# Shaping a nanobody against a haloarchaeal DUF5811 protein

The target was a DUF5811 family protein from the Halobacteriales, and the sequence used may be one domain of it. The site comprised a strand, the loop leading into it and one face of a neighboring helix.

Target sequence: MHGNTPYTGPSEDADLSSEQLRTLQNDVASVTEQTRALLPDEFVVGSELTSRTDGTHGTVSVQPPVGRVISTGVPTDASDEEHSDLAHELAAGAALQVKRAISDVDPTAG

Starting nanobody: QVQLVESGGGLVQPGRSLRLSCAASGYISGLGVFAWYRQAPGKQRELVASIFLGGVTSYADSVKGRFTISRDNGKNTVYLQMNSLKPEDTAVYYCNVEDGDYWGQGTQVTVSS

Predicted starting complex, target first:
């Protein structure tokens, strides 16, 4: 007769499953690729995964050639349409950061 | 015309959190960019964070990872969640809509032990 100590099966939900991680990476990659396609090469597009208490989130960021980094979160349940909308807004926002940076350097803007 | 009302400021200890709100009334056109600025005594006003209609954001380096800007487009309200507050975050915080140079009256945030 063996002592059997059941210790865990459900604790797997405390960490991302391989399936959930793959899905998040795909969502983040989709937004990243679409954003990169909308911008000239001097804009650097990157991404990052962040673990939070309410789940893991992906972030896509754009470093313009001048100006501040602009970013968005990509929720794990976002649709393809939402990914496209985020990419377009990232691109527009990156262009705005360039305009802001140019305006800050030109004191005669007015 | 647009009117902005900030709220949520106060006195807190270092390491604590505050959430600022900015309620907008009036018309805000489709690509409205909301921002939070702050001005400490004796310093120029500086951009803290901005958020676009669809939720794209930008942050000053000094607040990245600690502050989160968000918006509720149904209520025309923008929020600034400020975590891990430091004494150097002490300032009057102003809400701004960039498209029309609209500003609120400001809300005081003081971080002091």
């Amino acid at each position: 007769m063996h002592g059997n100590t059941p210790y865990t099966g459900p604790s797997e939900d405390a960490d991302l499953s391989s399936e959930q991680l793959r899905t998040l990476q795909n969502d983040v990659a989709s937004v990243t690729e679409q954003t990169r396609a909308l911008l000239p090469d001097e804009f650097v597009v990157g991404s990052e995964l962040t673990s939070r208490t309410d789940g893991t989130h992906g972030t896509v960021s754009v470093q313009p050639p001048v100006g501040r980094v602009i970013s968005t979160g990509v929720p794990t349940d976002a649709s393809d349409e939402e990914h496209s909308d985020l990419a377009h807004e990232l691109a527009a926002g990156a262009a705005l950061q360039v305009k802001r940076a140019i305006s800050d350097v030109d004191p005669t803007a007015g | 015309q647009v009117q902005l009302v900030e709220s949520g400021g106060g006195l807190v200890q270092p390491g604590r959190s505050l959430r600022l709100s900015c309620a907008a009334s009036g018309y805000i056109s489709g690509l409205g960019v909301f921002a939070w600025y702050r001005q400490a005594p004796g310093k120029q006003r500086e951009l803290v964070a901005s958020i676009f209609l669809g939720g794209v954001t930008s942050y000053a380096d000094s607040v990245k990872g600690r502050f989160t800007i968000s918006r509720d487009n149904g209520k025309n309200t923008v929020y600034l969640q400020m975590n891990s507050l430091k004494p150097e975050d002490t300032a009057v915080y102003y809400c701004n809509v960039e498209d029309g140079d609209y500003w609120g009256q400001g809300t005081q945030v003081t971080v002091s032990s």

Every structure and every change in binding described here was computed, not measured. Residues are numbered sequentially along each chain, without an antibody numbering scheme. On the target, Arg68 and Val69 lay in the loop, Ile70 to Thr72 in the strand, and the helical face ran from Asp85 to Arg100. Each variant was made from the running best, initially the starting nanobody, which the model could not place on the target with confidence.

## CDR2 and the acidic end of the helix

The first mutation, p.Leu53Arg, replaced a CDR2 leucine that had no assignable contacts in the uncertain starting complex. It was computed to be favorable, and the variant became the running best. The new arginine only grazed target Glu89. A positive charge plausibly suited this acidic stretch of helix better than a hydrophobic group, although so light a contact explained little by itself.

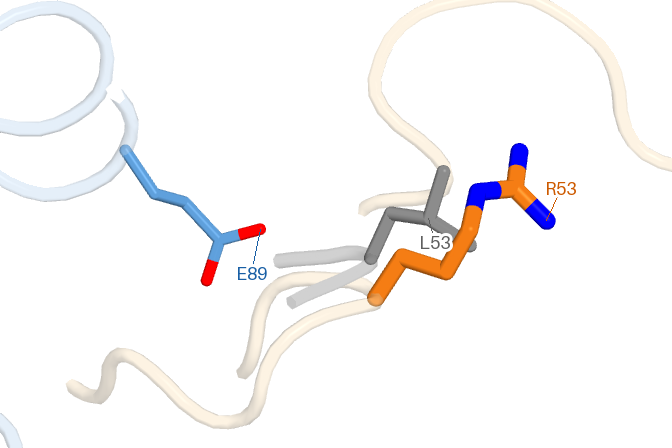
Close-up of p.Leu53Arg, with the old side chain in gray, the new one in orange and target Glu89 in blue. Each close-up shows one of several predicted models, with close polar atoms joined by dashes; the discussion ignores those that don't recur across predictions.

Next door, p.Gly54Pro changed a glycine whose backbone was hydrogen-bonded to target Glu89. This variant was far less likely to bind, by the model, and had no reliable placement. Proline lacks an amide hydrogen and restricts the backbone, either of which could have disrupted the bond to the carboxylate.

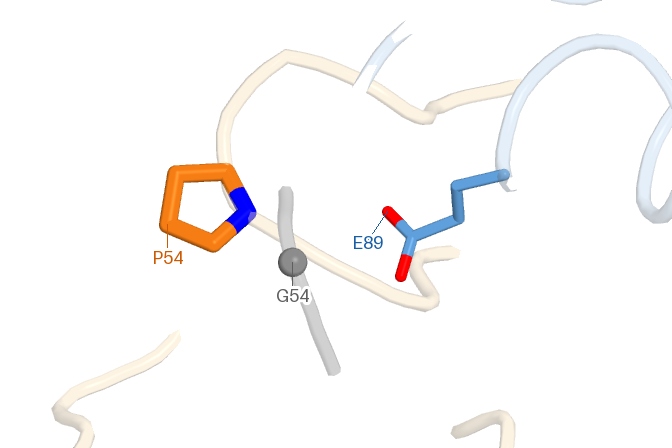
The p.Gly54Pro variant laid onto the earlier design's pose, beside target Glu89.

With p.Gly54Asn, the same glycine, which met Glu89 through its main chain, acquired a short amide side chain. A much weaker binder was expected. No convincing complex emerged, so the cause remained open; perhaps the polar group gained too little at this surface to repay the loss of glycine's flexibility.

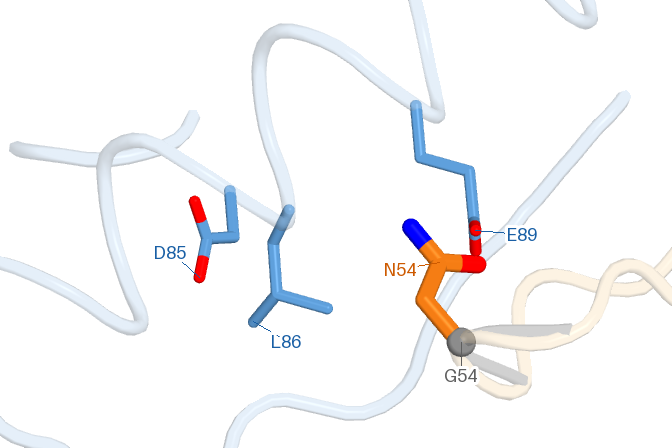
The p.Gly54Asn variant superimposed on the earlier pose, with target Asp85, Leu86 and Glu89.

## The flanks and tip of CDR2

Binder Ser58 was hydrogen-bonded to the backbone of target Val69 and rested against Ile70, and p.Ser58His put an imidazole in its place. The mutation was computed to be strongly unfavorable, leaving the binding mode unresolved. The rigid ring probably could not reproduce the hydroxyl's geometry so close to the target's main chain.

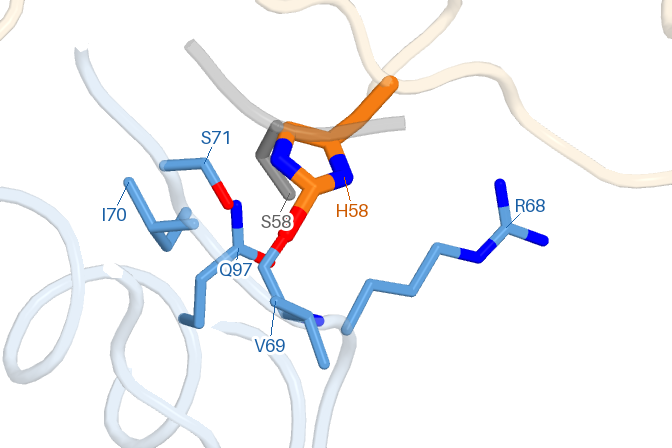
The p.Ser58His site with target Arg68, Val69, Ile70, Ser71 and Gln97.

At the other end of CDR2, p.Ser50Asn enlarged a serine that lightly brushed target Gln97 and Arg100. The variant was expected to be a weaker binder than the running best. It could not be positioned reliably, and the larger amide may have fitted poorly beside those long target side chains.

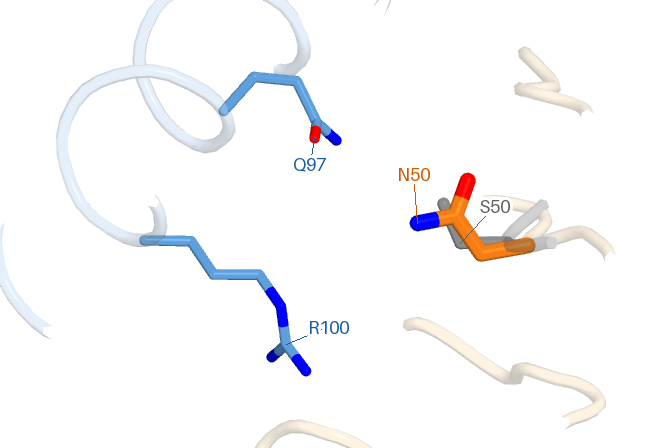
Close-up of p.Ser50Asn with target Gln97 and Arg100.

Back at the tip, p.Gly54Ser added a small hydroxyl-bearing side chain to the residue whose backbone bonded to target Glu89. By the model, binding became much less likely. There were no trustworthy contacts to inspect, but as with asparagine, a polar group may have constrained the turn while offering little in return.

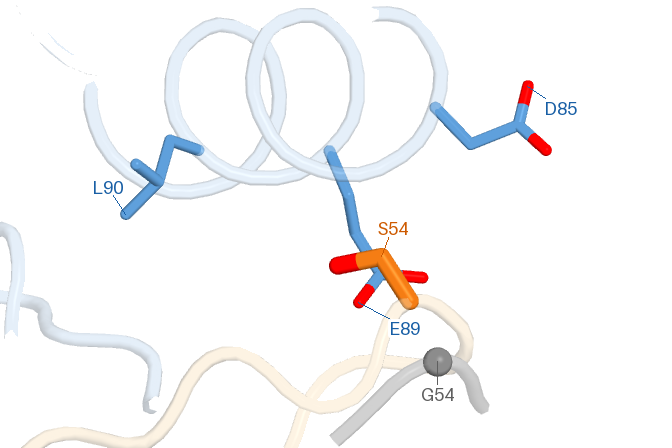
The p.Gly54Ser variant overlaid on the earlier pose, near target Asp85, Glu89 and Leu90.

The mutation p.Gly54Asp placed a carboxylate on that same backbone partner of Glu89. It was computed to be highly unfavorable, and the nanobody found no well-defined position. Repulsion from target Asp85 and Glu89 was a reasonable suspicion, though the neutral replacements had also fared badly, so charge was unlikely to be the whole explanation.

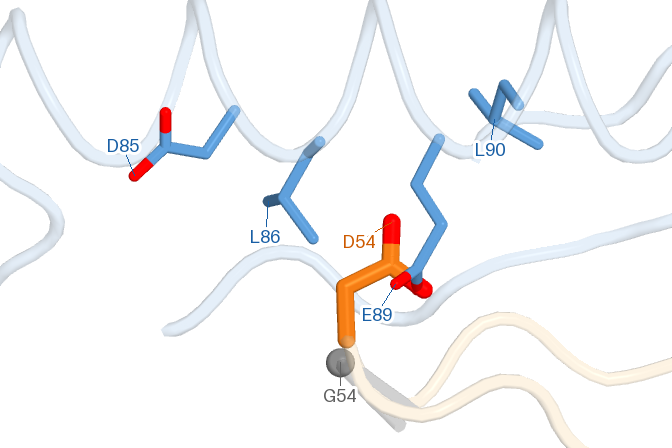
The p.Gly54Asp variant laid onto the earlier pose, with target Asp85, Leu86, Glu89 and Leu90.

In p.Ser50Gly, the binder gave up the side chain that skimmed target Gln97 and Arg100. This was expected to be a far weaker binder, and its placement was uncertain. Such faint contacts did not account for so large an effect. Since both enlarging and removing the side chain were penalized, serine may have offered the size and polarity needed to support the base of CDR2.

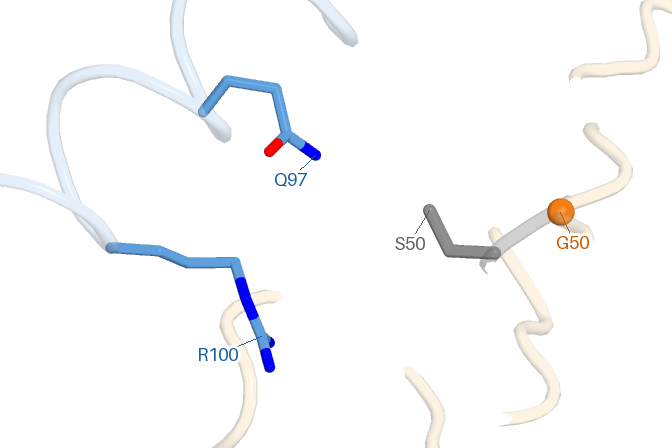
The p.Ser50Gly site beside target Gln97 and Arg100.

The ring of binder Phe52 lay against target Ile70 on the strand and Glu89, Gly93 and Leu96 on the helix; p.Phe52Gly removed it. The model made this variant much less likely to bind and gave it no dependable pose. A helical glycine such as Gly93 leaves a shallow hollow, and the phenyl ring probably filled it while covering the hydrophobic residues on either side.

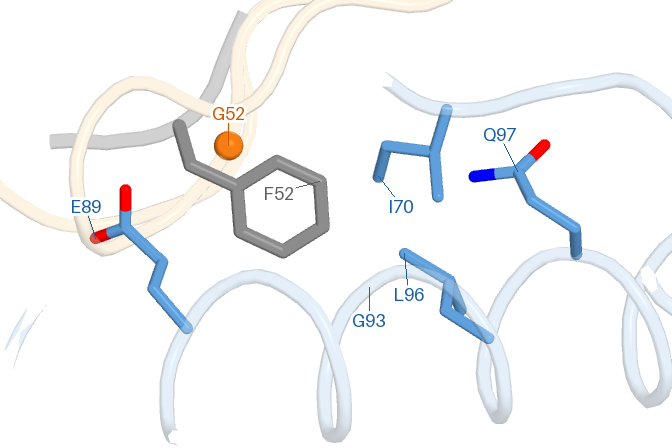
The p.Phe52Gly variant on the earlier pose, with target Ile70, Glu89, Gly93, Leu96 and Gln97.

## From the target strand to Arg100

The variant p.Val56Ala + p.Glu98Asp shortened a residue in each of two loops. In CDR2, Val56 had touched target Ile70, Thr72, Glu89 and Leu90, with a backbone hydrogen bond to Glu89, while Glu98 in CDR3 had formed a salt bridge with target Arg100. The pair was computed to be favorable, and both mutations joined Arg53 in the running best.

Ala56 kept the backbone bond and still nestled against Ile70 and Glu89, whereas Asp98 made no persistent contact with the target. The contacts that disappeared offered no obvious reason for a gain. A smaller residue at 56 may have let CDR2 settle more comfortably, but neither mutation was tested alone, so neither could be credited.

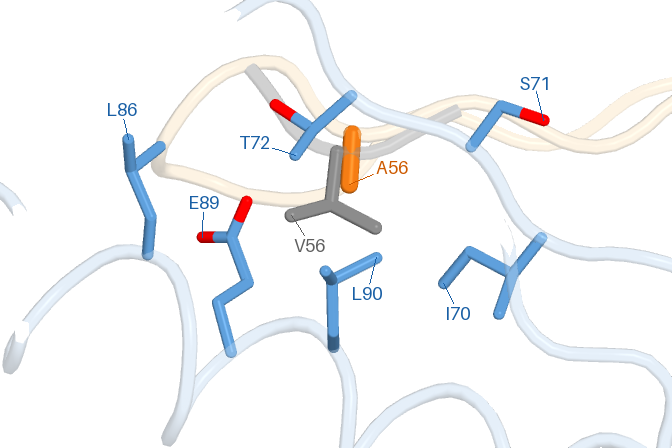
Close-up of p.Val56Ala among target Ile70, Ser71, Thr72, Leu86, Glu89 and Leu90.

On this background, p.Ser58Asp replaced a serine that now hydrogen-bonded to target Gln97 as well as the Val69 backbone. A stronger binder was expected, and the mutation was carried forward. Asp58 let go of Val69, but kept the bond to Gln97, leaned against that residue and formed a salt bridge with target Arg100. Unlike histidine, aspartate offered a compact, negatively charged acceptor, and the charge pairing probably outweighed the lost bond.

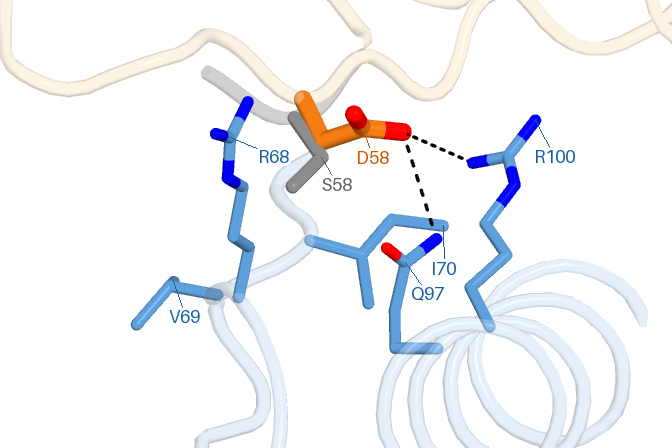
The p.Ser58Asp site with target Arg68, Val69, Ile70, Gln97 and Arg100.

## The CDR2 turn at target Glu89

Binder Gly55 also hydrogen-bonded to target Glu89 through its backbone, and p.Gly55Val gave it a branched side chain. The change was computed to be very unfavorable, with no credible docking arrangement. Tight turns often demand backbone angles that suit glycine and strain valine, which may have been the case here.

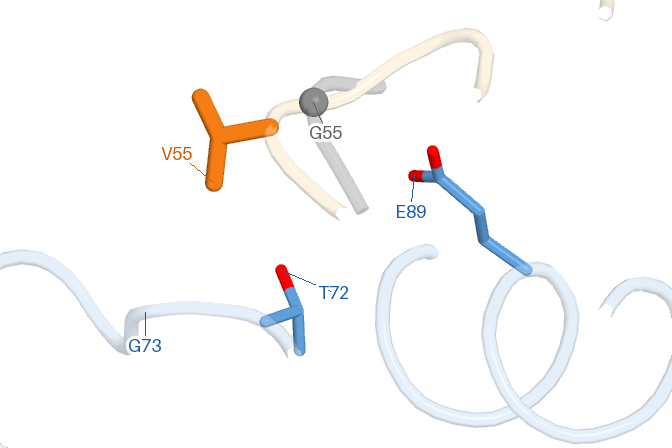
Close-up of p.Gly55Val with target Thr72, Gly73 and Glu89.

The mutation p.Gly55Ala added a methyl group to the same Glu89-bonded glycine. The resulting nanobody was far less likely to bind, by the model. Ala55 lost the bond and made only glancing contact with target Ser71 and Thr72. Elsewhere, binder Ala56 no longer rested on Glu89, and binder Asp99 drew away from target Leu96. That one methyl had such reach suggested that the turn's shape, or its clearance from the strand, depended on glycine.

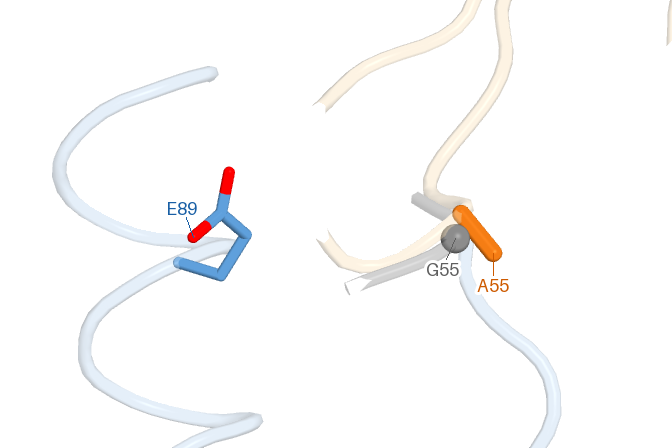
The p.Gly55Ala site next to target Glu89.

## Along the helical face

In CDR3, p.Asp99Asn neutralized an aspartate that lay against target Leu96 and formed a salt bridge with Arg100. It was expected to give a much weaker binder. Asn99 retained the Leu96 contact but lost the salt bridge. Because the two side chains are nearly the same shape, the comparison pointed fairly cleanly to the negative charge.

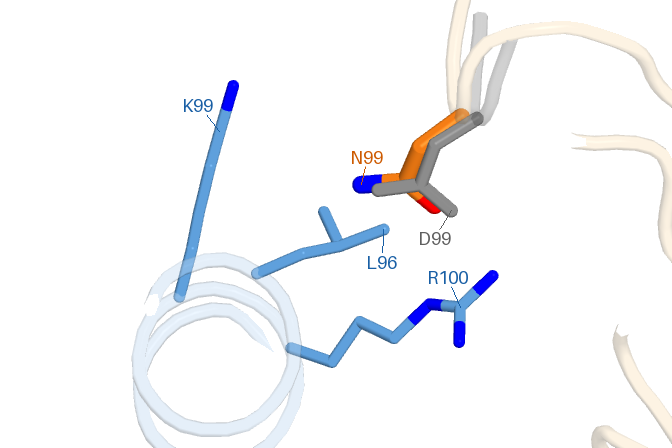
Close-up of p.Asp99Asn with target Leu96, Lys99 and Arg100.

With p.Phe52Asn, a small polar side chain replaced the ring spanning target Ile70, Glu89, Gly93 and Leu96. This was computed to be severely unfavorable, and the model settled on no clear complex. Together with the glycine variant, it implied that the patch needed a broad nonpolar surface, which an amide could not supply.

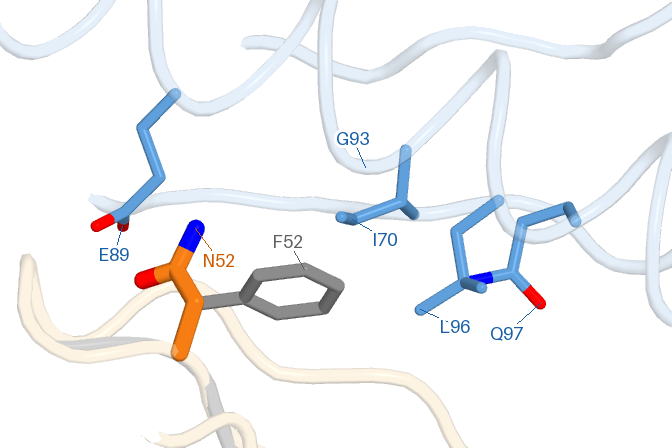
The p.Phe52Asn variant superimposed on the earlier pose, with target Ile70, Glu89, Gly93, Leu96 and Gln97.

The mutation p.Gly54Leu put an aliphatic side chain on the glycine at the CDR2 tip, still bonded through its backbone to target Glu89. By the model, this variant was more likely to bind, and it became the running best. Leu54 preserved the bond and lay across target Asp85, Leu86 and Glu89, although binder Asp99 lost its contact with Leu96.

Glycine was therefore not essential at 54. Leucine probably buried enough nonpolar surface to pay for a less flexible turn, as the short polar residues could not, while keeping the amide hydrogen that proline lacked. Those variants preceded the changes at 56, 58 and 98, however, so the background may also have mattered.

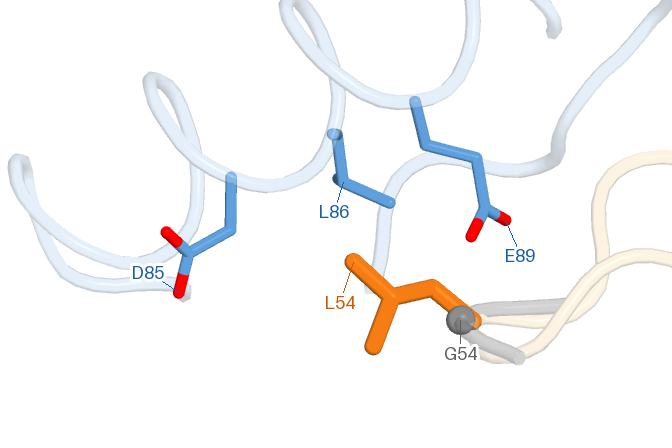
The p.Gly54Leu site with target Asp85, Leu86 and Glu89.

## Between the target loop and helix

Binder Asp58 touched and hydrogen-bonded to target Gln97 and paired with Arg100; p.Asp58Glu lengthened it by a methylene. A far weaker binder was expected, so aspartate stayed. Glu58 made the same interactions, but framework Leu47 lost its backbone hydrogen bond to target Arg68. The longer side chain may have kept its partners by nudging the framework away from the target loop, though the contacts only partly explained so large a penalty.

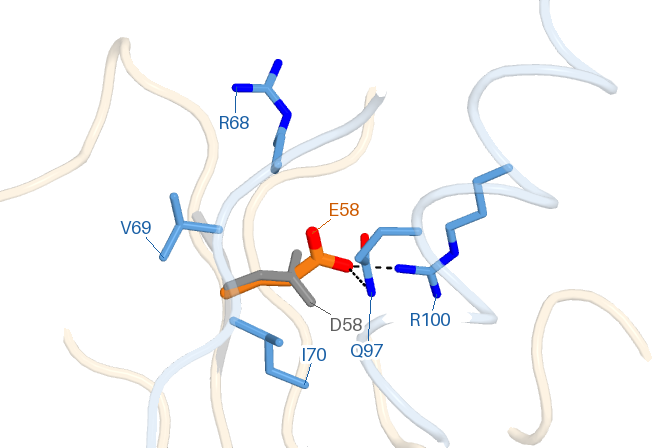
Close-up of p.Asp58Glu with target Arg68, Val69, Ile70, Gln97 and Arg100.

## The interface as a whole

The best design overall was p.Leu53Arg + p.Gly54Leu + p.Val56Ala + p.Ser58Asp + p.Glu98Asp. It was expected to be a far stronger binder than the starting nanobody, and its interface was predicted with confidence.

Final nanobody: QVQLVESGGGLVQPGRSLRLSCAASGYISGLGVFAWYRQAPGKQRELVASIFRLGATDYADSVKGRFTISRDNGKNTVYLQMNSLKPEDTAVYYCNVDDGDYWGQGTQVTVSS

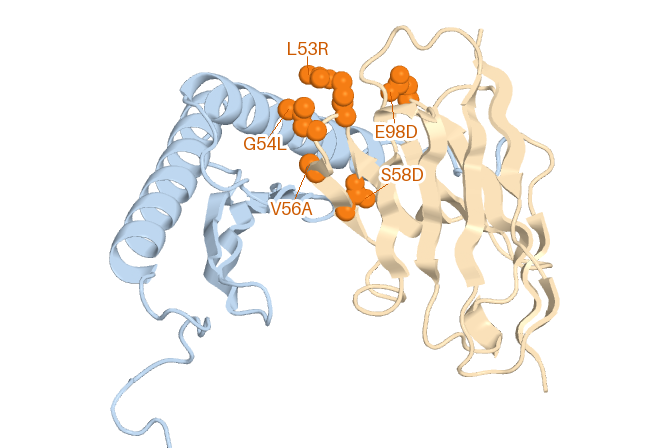
The whole final complex, with the target in pale blue, the binder in pale orange and the side chains that differ from the start as orange spheres.

The predictions favored a binder whose CDR2 backbone, from 53 to 56, cradled target Glu89 in hydrogen bonds. Within that turn they preferred arginine to leucine at 53, a hydrophobic leucine reaching target Leu86 from 54, and glycine at 55. Alanine at 56 was supported only in combination with aspartate at 98. Beside the turn, the aromatic ring of Phe52 bridged the target's strand and helix, while binder Thr57 paired main chain to main chain with target Ser71 and framework Leu47 engaged target Arg68.

Around target Gln97 and Arg100, the predictions favored a short acidic side chain at binder position 58, a negative charge at 99 and a serine at 50, which hydrogen-bonded to Arg100 in the final complex. They argued against proline or short polar residues at 54, even a methyl at 55, loss of the ring at 52, glycine or asparagine at 50, histidine or glutamate at 58, and a neutral amide at 99.